Designing a minibinder against urease accessory protein UreE from Listeria weihenstephanensis

Target sequence: MIVEQVVGNIEDLTEEELGKYHVERVFIENESLAKRMHLVKTDHGNEIRIRLAQGKHLHVGDILQQEAGNMVVVDVLSEDVLTISPRSIHEMGEIAHALGNRHLPAQFIEDTMVVQFDYLVENLLKEAGIPFEREKRYLKEAFRHIGHSHDE

Starting binder sequence: LSIAELARMEIIVERMLEDVQERIDDLEEELASGRASAAERARIRAALAELEAAEDRLLKIDNYLHREIKARRLSGGGEEELEEFFHHHHH

In silico complex, binder last:
Amino acid sequence: MIVEQVVGNIEDLTEEELGKYHVERVFIENESLAKRMHLVKTDHGNEIRIRLAQGKHLHVGDILQQEAGNMVVVDVLSEDVLTISPRSIHEMGEIAHALGNRHLPAQFIEDTMVVQFDYLVENLLKEAGIPFEREKRYLKEAFRHIGHSHDE
Amino acid sequence: LSIAELARMEIIVERMLEDVQERIDDLEEELASGRASAAERARIRAALAELEAAEDRLLKIDNYLHREIKARRLSGGGEEELEEFFHHHHH
Repeated sequence: MIVEQVVGNIEDLTEEELGKYHVERVFIENESLAKRMHLVKTDHGNEIRIRLAQGKHLHVGDILQQEAGNMVVVDVLSEDVLTISPRSIHEMGEIAHALGNRHLPAQFIEDTMVVQFDYLVENLLKEAGIPFEREKRYLKEAFRHIGHSHDE
Repeated sequence: LSIAELARMEIIVERMLEDVQERIDDLEEELASGRASAAERARIRAALAELEAAEDRLLKIDNYLHREIKARRLSGGGEEELEEFFHHHHH
């Protein structure tokens, strides 16, 4: 099956409307949500090729197919992450620069930096005494790689 | 290969996927125009089949690179990057 456009999102449906459908899920890694093109399998074993237009990407809850009684929906699994709480803006900048060399998927939430788990990063944070927590989080927003100008 | 090198390879593969998709879009537009002869449409459909096979292979490579990068993060690949960070930020 080839999907070239998203037909809706389950967040726009009431619980009653959603309940009329069997939900077939495709689990896409959070960092891959930003990609336009995907080759994935649903939880029913169906292969789906996704080919979105330039500038488009997936969101959690996106409906890829909606038929009478069945829909195919994008989801993510909880991610093993490090939630980093730098003690200053200067420390935040230093961490972001250093982590850019690893192309680590990250999000900035309030005064924290949330990165995908990386055991070397965890060890670094411990040794530097930078406050952090390892946790599993369900994140609806796509991670993006921290860019480094010299990585090109 | 380091994580940085694998990520660079994935960027290259994704650029190739963009190029393949642009060619697919162009050929599909040509078919939709209605101006192509039956022989031209057959040739275009054969080219589309080749492009879609290339897209499939590139997507499989991209999935492999993505999985490899993630596995390296879990197992601690790129130890030299850790040492460089300590040297740079804690002297």

All structures and effects described here come from computer prediction, and none has been checked by experiment.

1. Q: What happens when the binder changes E to R at position 52 and N to P at 63, both in helix 2, and H to Q at 89 in helix 3? A: The variant underperforms in silico, and the starting design remains the reference. Binder E52 originally forms a salt bridge with target R51, and N63 hydrogen-bonds to the backbone of target L39. The variant cannot be placed reliably, so its contacts are unknown. Charge repulsion and a helix disrupted by proline are both plausible causes.

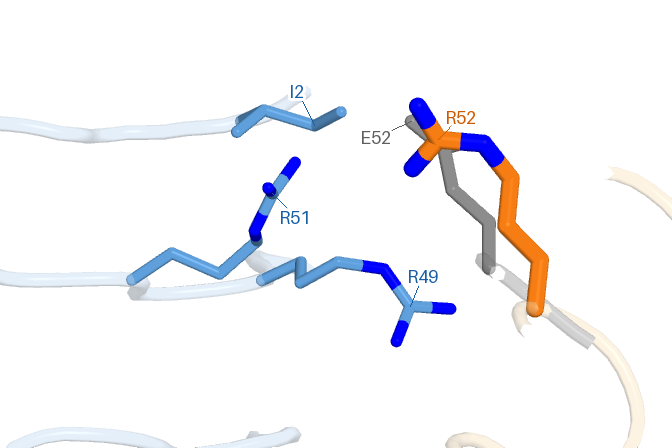
E to R at position 52 near target I2, R49 and R51, with the old side chain gray, the new one orange and target residues blue. Here and below, any dashes link polar atoms that lie close in one sampled model; the description keeps to bonds found in a majority of the models.

2. Q: How about I to M at position 24 in helix 1, G to K at 77 in a loop, and E to A at 79 in helix 3? A: These mutations are expected to enhance affinity, and the variant becomes the reference. Flexible M24 lies against target R51, which isoleucine only grazes. Position 77 gives up its backbone hydrogen bond to target R102, while position 79 shifts from target L120 to Y119. Better nonpolar contact may help, but no mutation can be credited individually.

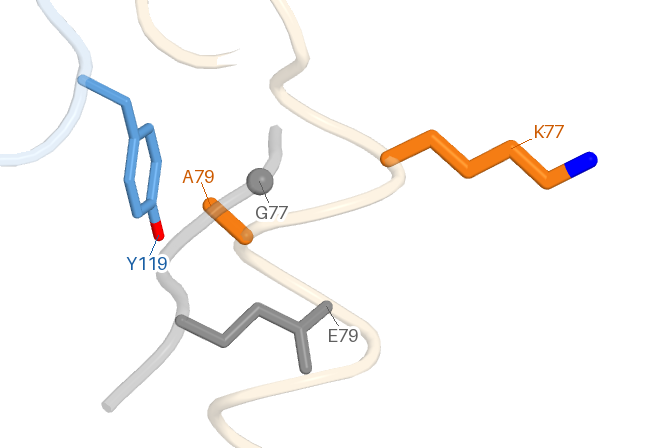
E to A at position 79 and G to K at 77, with target Y119 and the old binder overlaid on the new pose.

3. Q: What does Q to A at position 21, in helix 1, do by itself? A: It outperforms the reference in silico and is carried forward. The glutamine hydrogen-bonds to target R36 and the backbone of L52 and rests against M37 and R51. Alanine merely brushes this patch, although binder E18 gains contact with target M37. The lost bonds would suggest the opposite result; perhaps a small, helix-favoring residue lets the helix settle better.

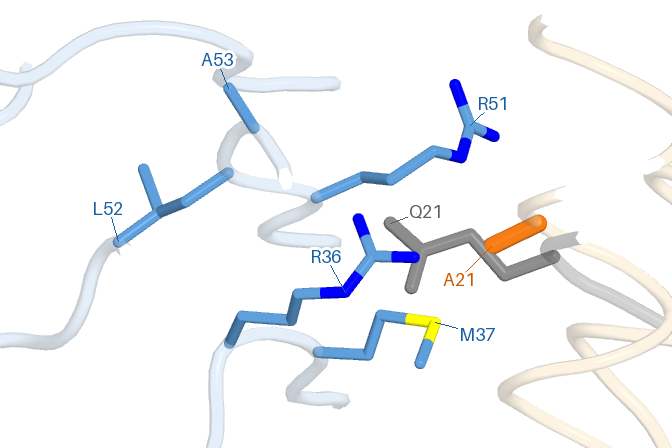
Q to A at position 21, with target R36, M37, R51 and L52.

4. Q: And R to Q at position 73, in helix 2? A: This mutation is expected to reduce affinity, so arginine stays. R73 lies along target L104 and D118 and hydrogen-bonds to the backbones of H103 and Y119. The shorter, neutral glutamine only skims D118 and Y119, and binder K70 also loses its salt bridge to target E29. Arginine's reach probably matters here.

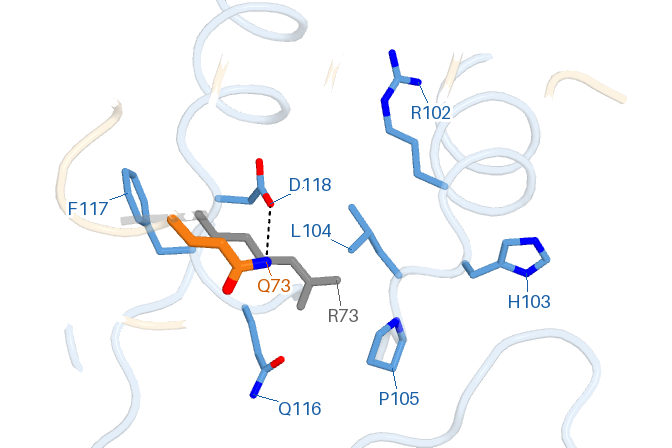
R to Q at position 73, with target H103, L104, Q116 and D118.

5. Q: What follows from L to I at position 59 in helix 2 and L to W at 82 in helix 3? A: The pair underperforms by a wide margin in silico and is dropped. In the reference, L59 covers target M37, H38 and L39, while L82 meets target R102 and L120. No dependable complex is predicted for the variant. Isoleucine's branching near the backbone or tryptophan's bulk could spoil the fit.

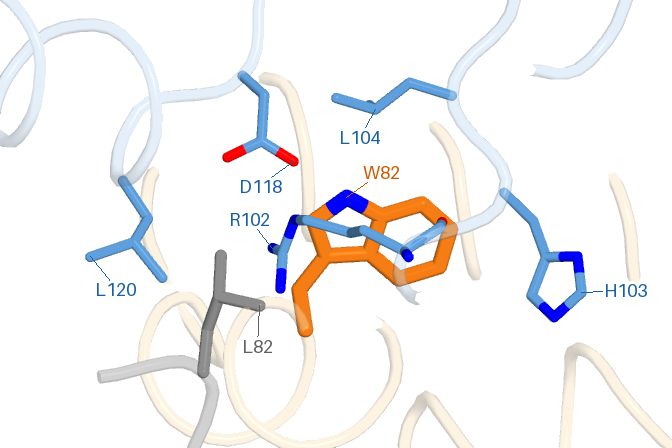
L to W at position 82, with target R102, L104 and L120 and the variant overlaid on the earlier pose.

6. Q: What about L to N at position 59, with H to M at 90 in the tail? A: A large reduction in affinity is expected, and the reference stands. The variant's placement is again uncertain. Since H90 has no lasting contact to lose, suspicion falls on putting small, polar asparagine against target M37 and L39, though this pair cannot prove it.

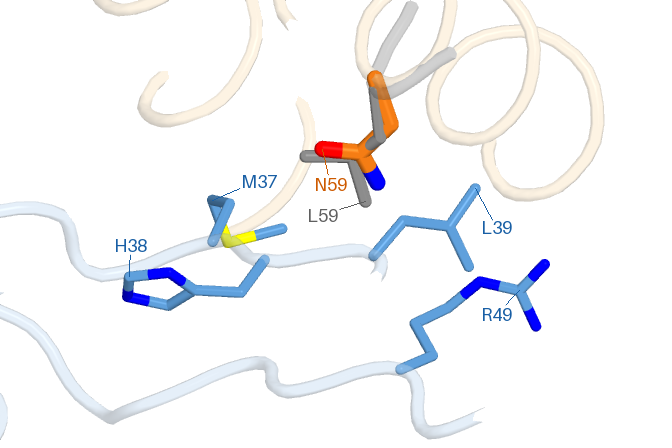
L to N at position 59, with target M37, H38, L39 and R49.

7. Q: How does the binder fare with E to D at position 55 in helix 2 and H to L at 90? A: It underperforms in silico, so neither mutation is kept. E55 forms salt bridges with target R49 and R51, whereas aspartate reaches only R49. Binder E28 picks up R51 and L90 gains contact with target E94, evidently without compensating. Position 55 may need a longer side chain.

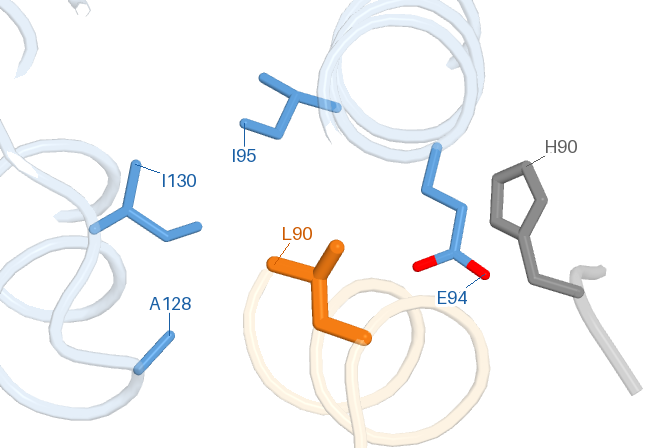
H to L at position 90, with target E94, I95 and A128 and the old binder overlaid on the new pose.

8. Q: Suppose we combine A to P at position 7 in helix 1 with E to M at 55 and D to E at 62 in helix 2? A: Expected affinity is about unchanged, and so is the reference. P7 loses alanine's contact with target H103, while E62 preserves the salt bridge to target K35. M55 trades salt bridges for packing against target M37 and R51, and binder D25 and E28 now pair with R51. Charge at 55 seems dispensable, perhaps because other acids can stand in.

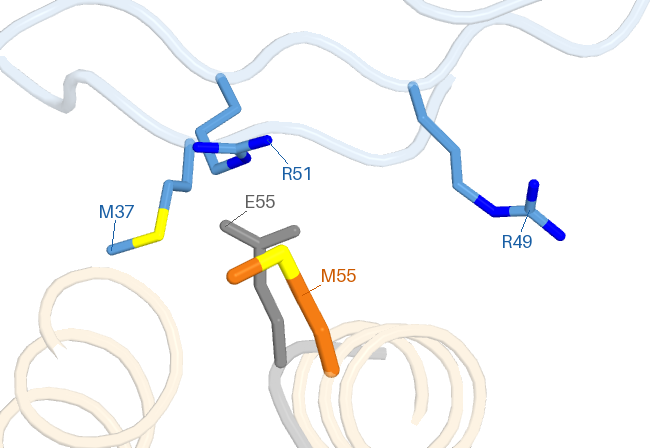
E to M at position 55, with target M37, R49 and R51.

9. Q: What comes of E to Q at position 14 in helix 1 and D to T at 56 in helix 2? A: Together they are expected to enhance affinity, giving a new reference. Q14 rests against target K35 in place of a salt bridge. D56 pairs with target R49 but also sits near negative E47; neutral threonine hydrogen-bonds to R49 without that repulsion. This relief is a plausible explanation, although neither mutation is tested alone.

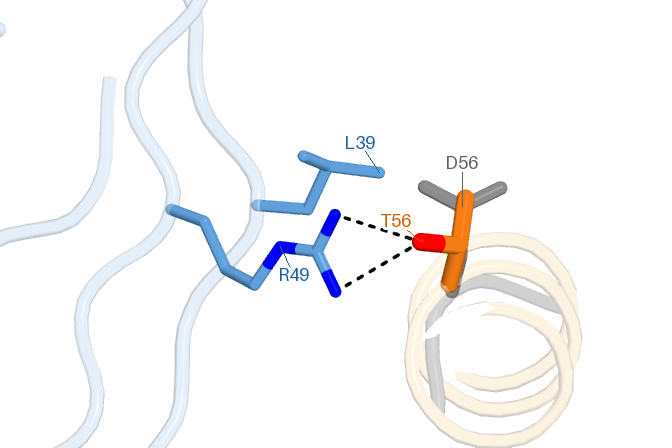
D to T at position 56, with target L39 and R49.

10. Q: Now take A to K at position 21, L to Y at 59, and F to L at 86 in helix 3: what results? A: The variant performs on a par with the reference in silico and is not adopted. K21 reaches target M37, R51 and L52 and forms a salt bridge with E4. Y59 keeps leucine's partners and adds a hydrogen bond to the backbone of target H38. Meanwhile, position 86 lets go of target L124, and binder K60 and N63 lose target L39. Gains and losses may cancel.

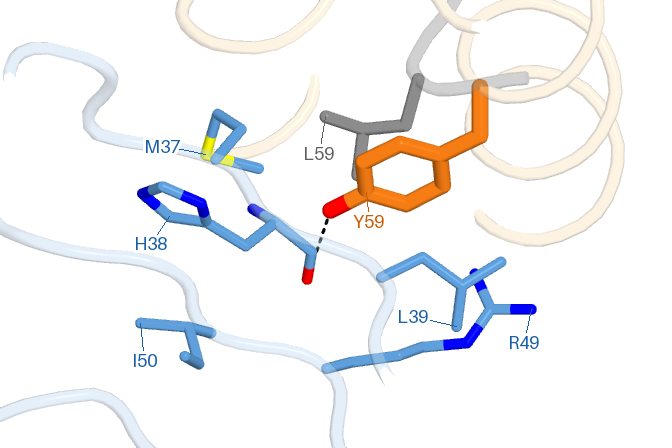
L to Y at position 59, with target M37, H38 and L39.

11. Q: What is the effect of F to Y at position 86 alone? A: Little change in affinity is expected, and phenylalanine stays. F86 leans on target L124, whereas the more polar tyrosine finds no consistent partner. That contact therefore appears to contribute little.

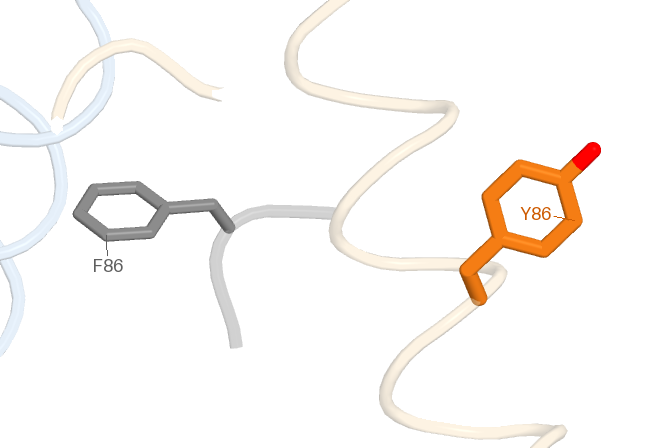
F to Y at position 86, with the old binder overlaid on the new pose and no target residue near enough to draw.

12. Q: How do D to E at position 25 in helix 1 and E to L at 55 work out? A: The combination outperforms in silico and becomes the reference. D25 has no regular partner, but the longer glutamate forms salt bridges with target R36 and R51. L55 replaces its predecessor's salt bridges with packing against target R49. Binder E28 also pairs with R51, and A21 settles against target M37. The mutations may be complementary, with helix 1 supplying charge and leucine covering the nonpolar stem of an arginine.

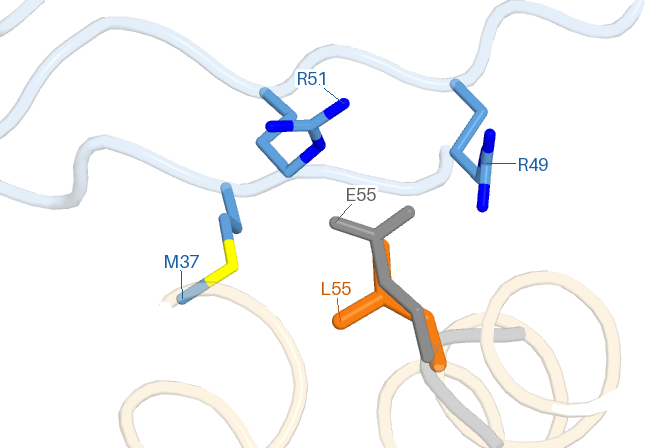
E to L at position 55, with target M37, R49 and R51.

13. Q: What about A to V at position 21 with A to Q at 79? A: Affinity is expected to fall sharply, so both alanines remain. V21 adds contact with target R51 alongside M37, and Q79 keeps alanine's contact with target L120. However, binder E25 loses its salt bridge to R51, and Q14 leaves target K35. Valine's branching could disturb helix 1 where flexible lysine is accommodated, but Q79 may share the responsibility.

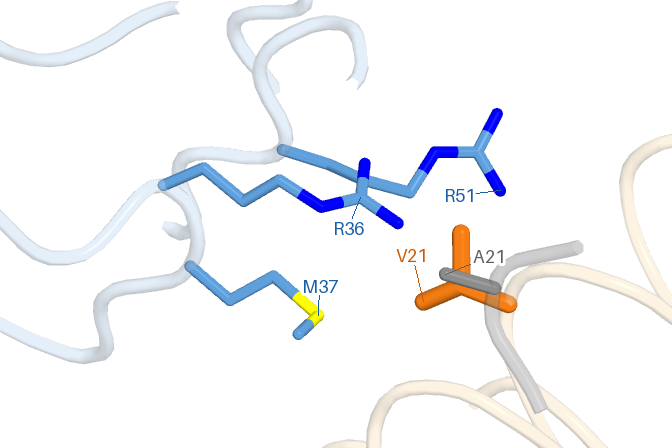
A to V at position 21, with target R36, M37 and R51.

14. Q: What if we introduce K to Y at position 60 in helix 2, G to Y at 76 in the loop, and F to Y at 85 in helix 3? A: The result is roughly a tie in silico, and the reference is retained. Y60 keeps contact with target L39 and hydrogen-bonds to E47, while Y76 covers target Y119 and L120. Position 85 loses target A98, however, and binder Q14 and L17 lose target K35 and M37, respectively. The added aromatic contact brings no net benefit.

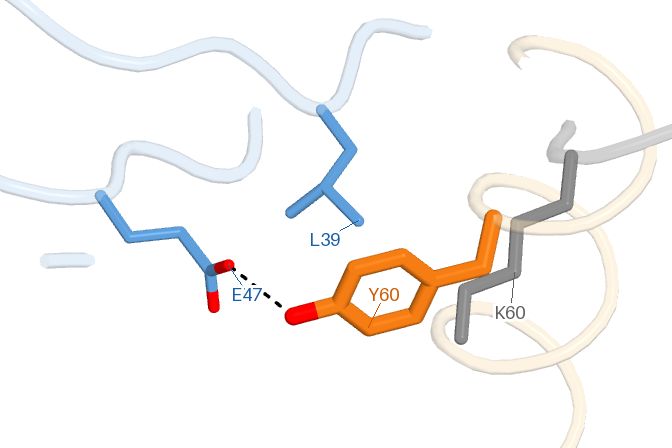
K to Y at position 60, with target L39 and E47.

15. Q: What does L to Q at position 74, in helix 2, do? A: It leaves expected affinity essentially level and is not kept. Both side chains lie against target F117, so this site seems to accept a polar residue of similar size. Binder R73 loses a hydrogen bond to target Q116 at no apparent cost.

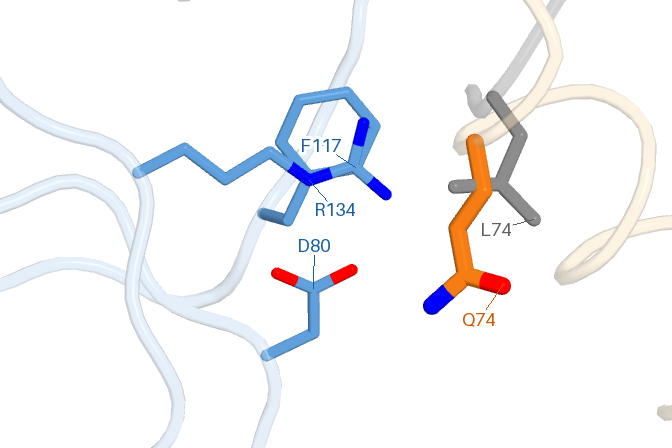
L to Q at position 74, with target D80, F117 and R134.

16. Q: How does the binder respond to E to Q at position 28 in helix 1, K to F at 60, and D to N at 62? A: This variant underperforms in silico and is set aside. Q28 hydrogen-bonds to target E4 and R51, replacing both a repulsion and a salt bridge. F60 hardly reaches target L39. N62 gives up the salt bridge to target K35, and binder E10 and Q14 lose that lysine too. Weakened pairing with K35 is a likely contributor, though it is not isolated.

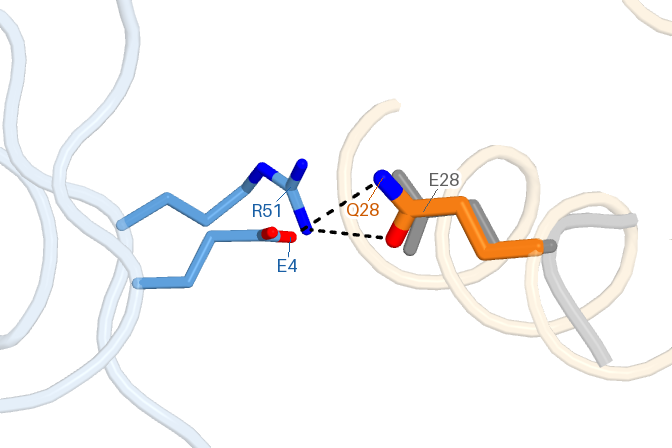
E to Q at position 28, with target E4 and R51.

The best design overall is variant 12, which greatly outperforms the start in silico and has a confidently predicted interface. It carries Q14, A21, M24, E25, L55, T56, K77 and A79.

Final binder sequence: LSIAELARMEIIVQRMLEDVAERMEDLEEELASGRASAAERARIRAALAELEAALTRLLKIDNYLHREIKARRLSGKGAEELEEFFHHHHH

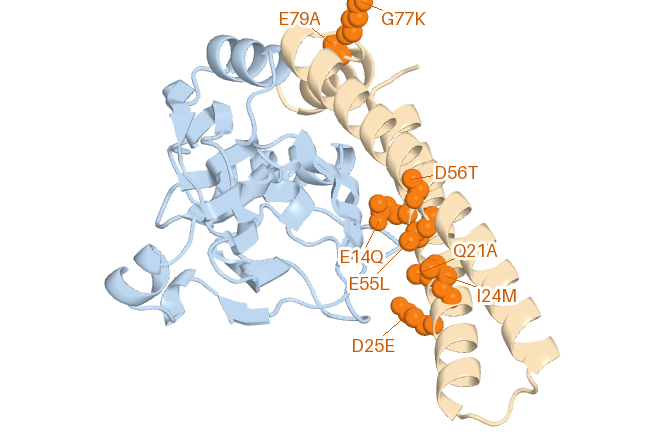
The final complex, with the target pale blue, the binder pale orange and side chains that differ from the start shown as orange spheres.

What, then, does this target want? The predictions favor nonpolar cover for target M37 and L39, supplied by binder L17, a small A21 and L59, where tyrosine also seems acceptable. Around this patch they favor acids that reach the target's positive residues: binder E10 and D62 for K35, E18 and E25 for R36, E25 and E28 for R51, and E52 for R49. Not every nearby position needs a charge, since the best design has leucine at 55 and neutral residues at 14 and 56. Farther along, the predictions favor a long arginine at 73 against target L104 and D118, with binder A79 and L82 meeting target L120. Positions 74 and 86 appear more forgiving.

The clearest thing to avoid is glutamine at 73, and alanine is preferred to glutamine at 21. Evidence from combined mutations also argues against valine at 21, isoleucine or asparagine at 59, tryptophan at 82, glutamine at 79, aspartate at 55, arginine at 52, proline at 63 and loss of the acid at 62.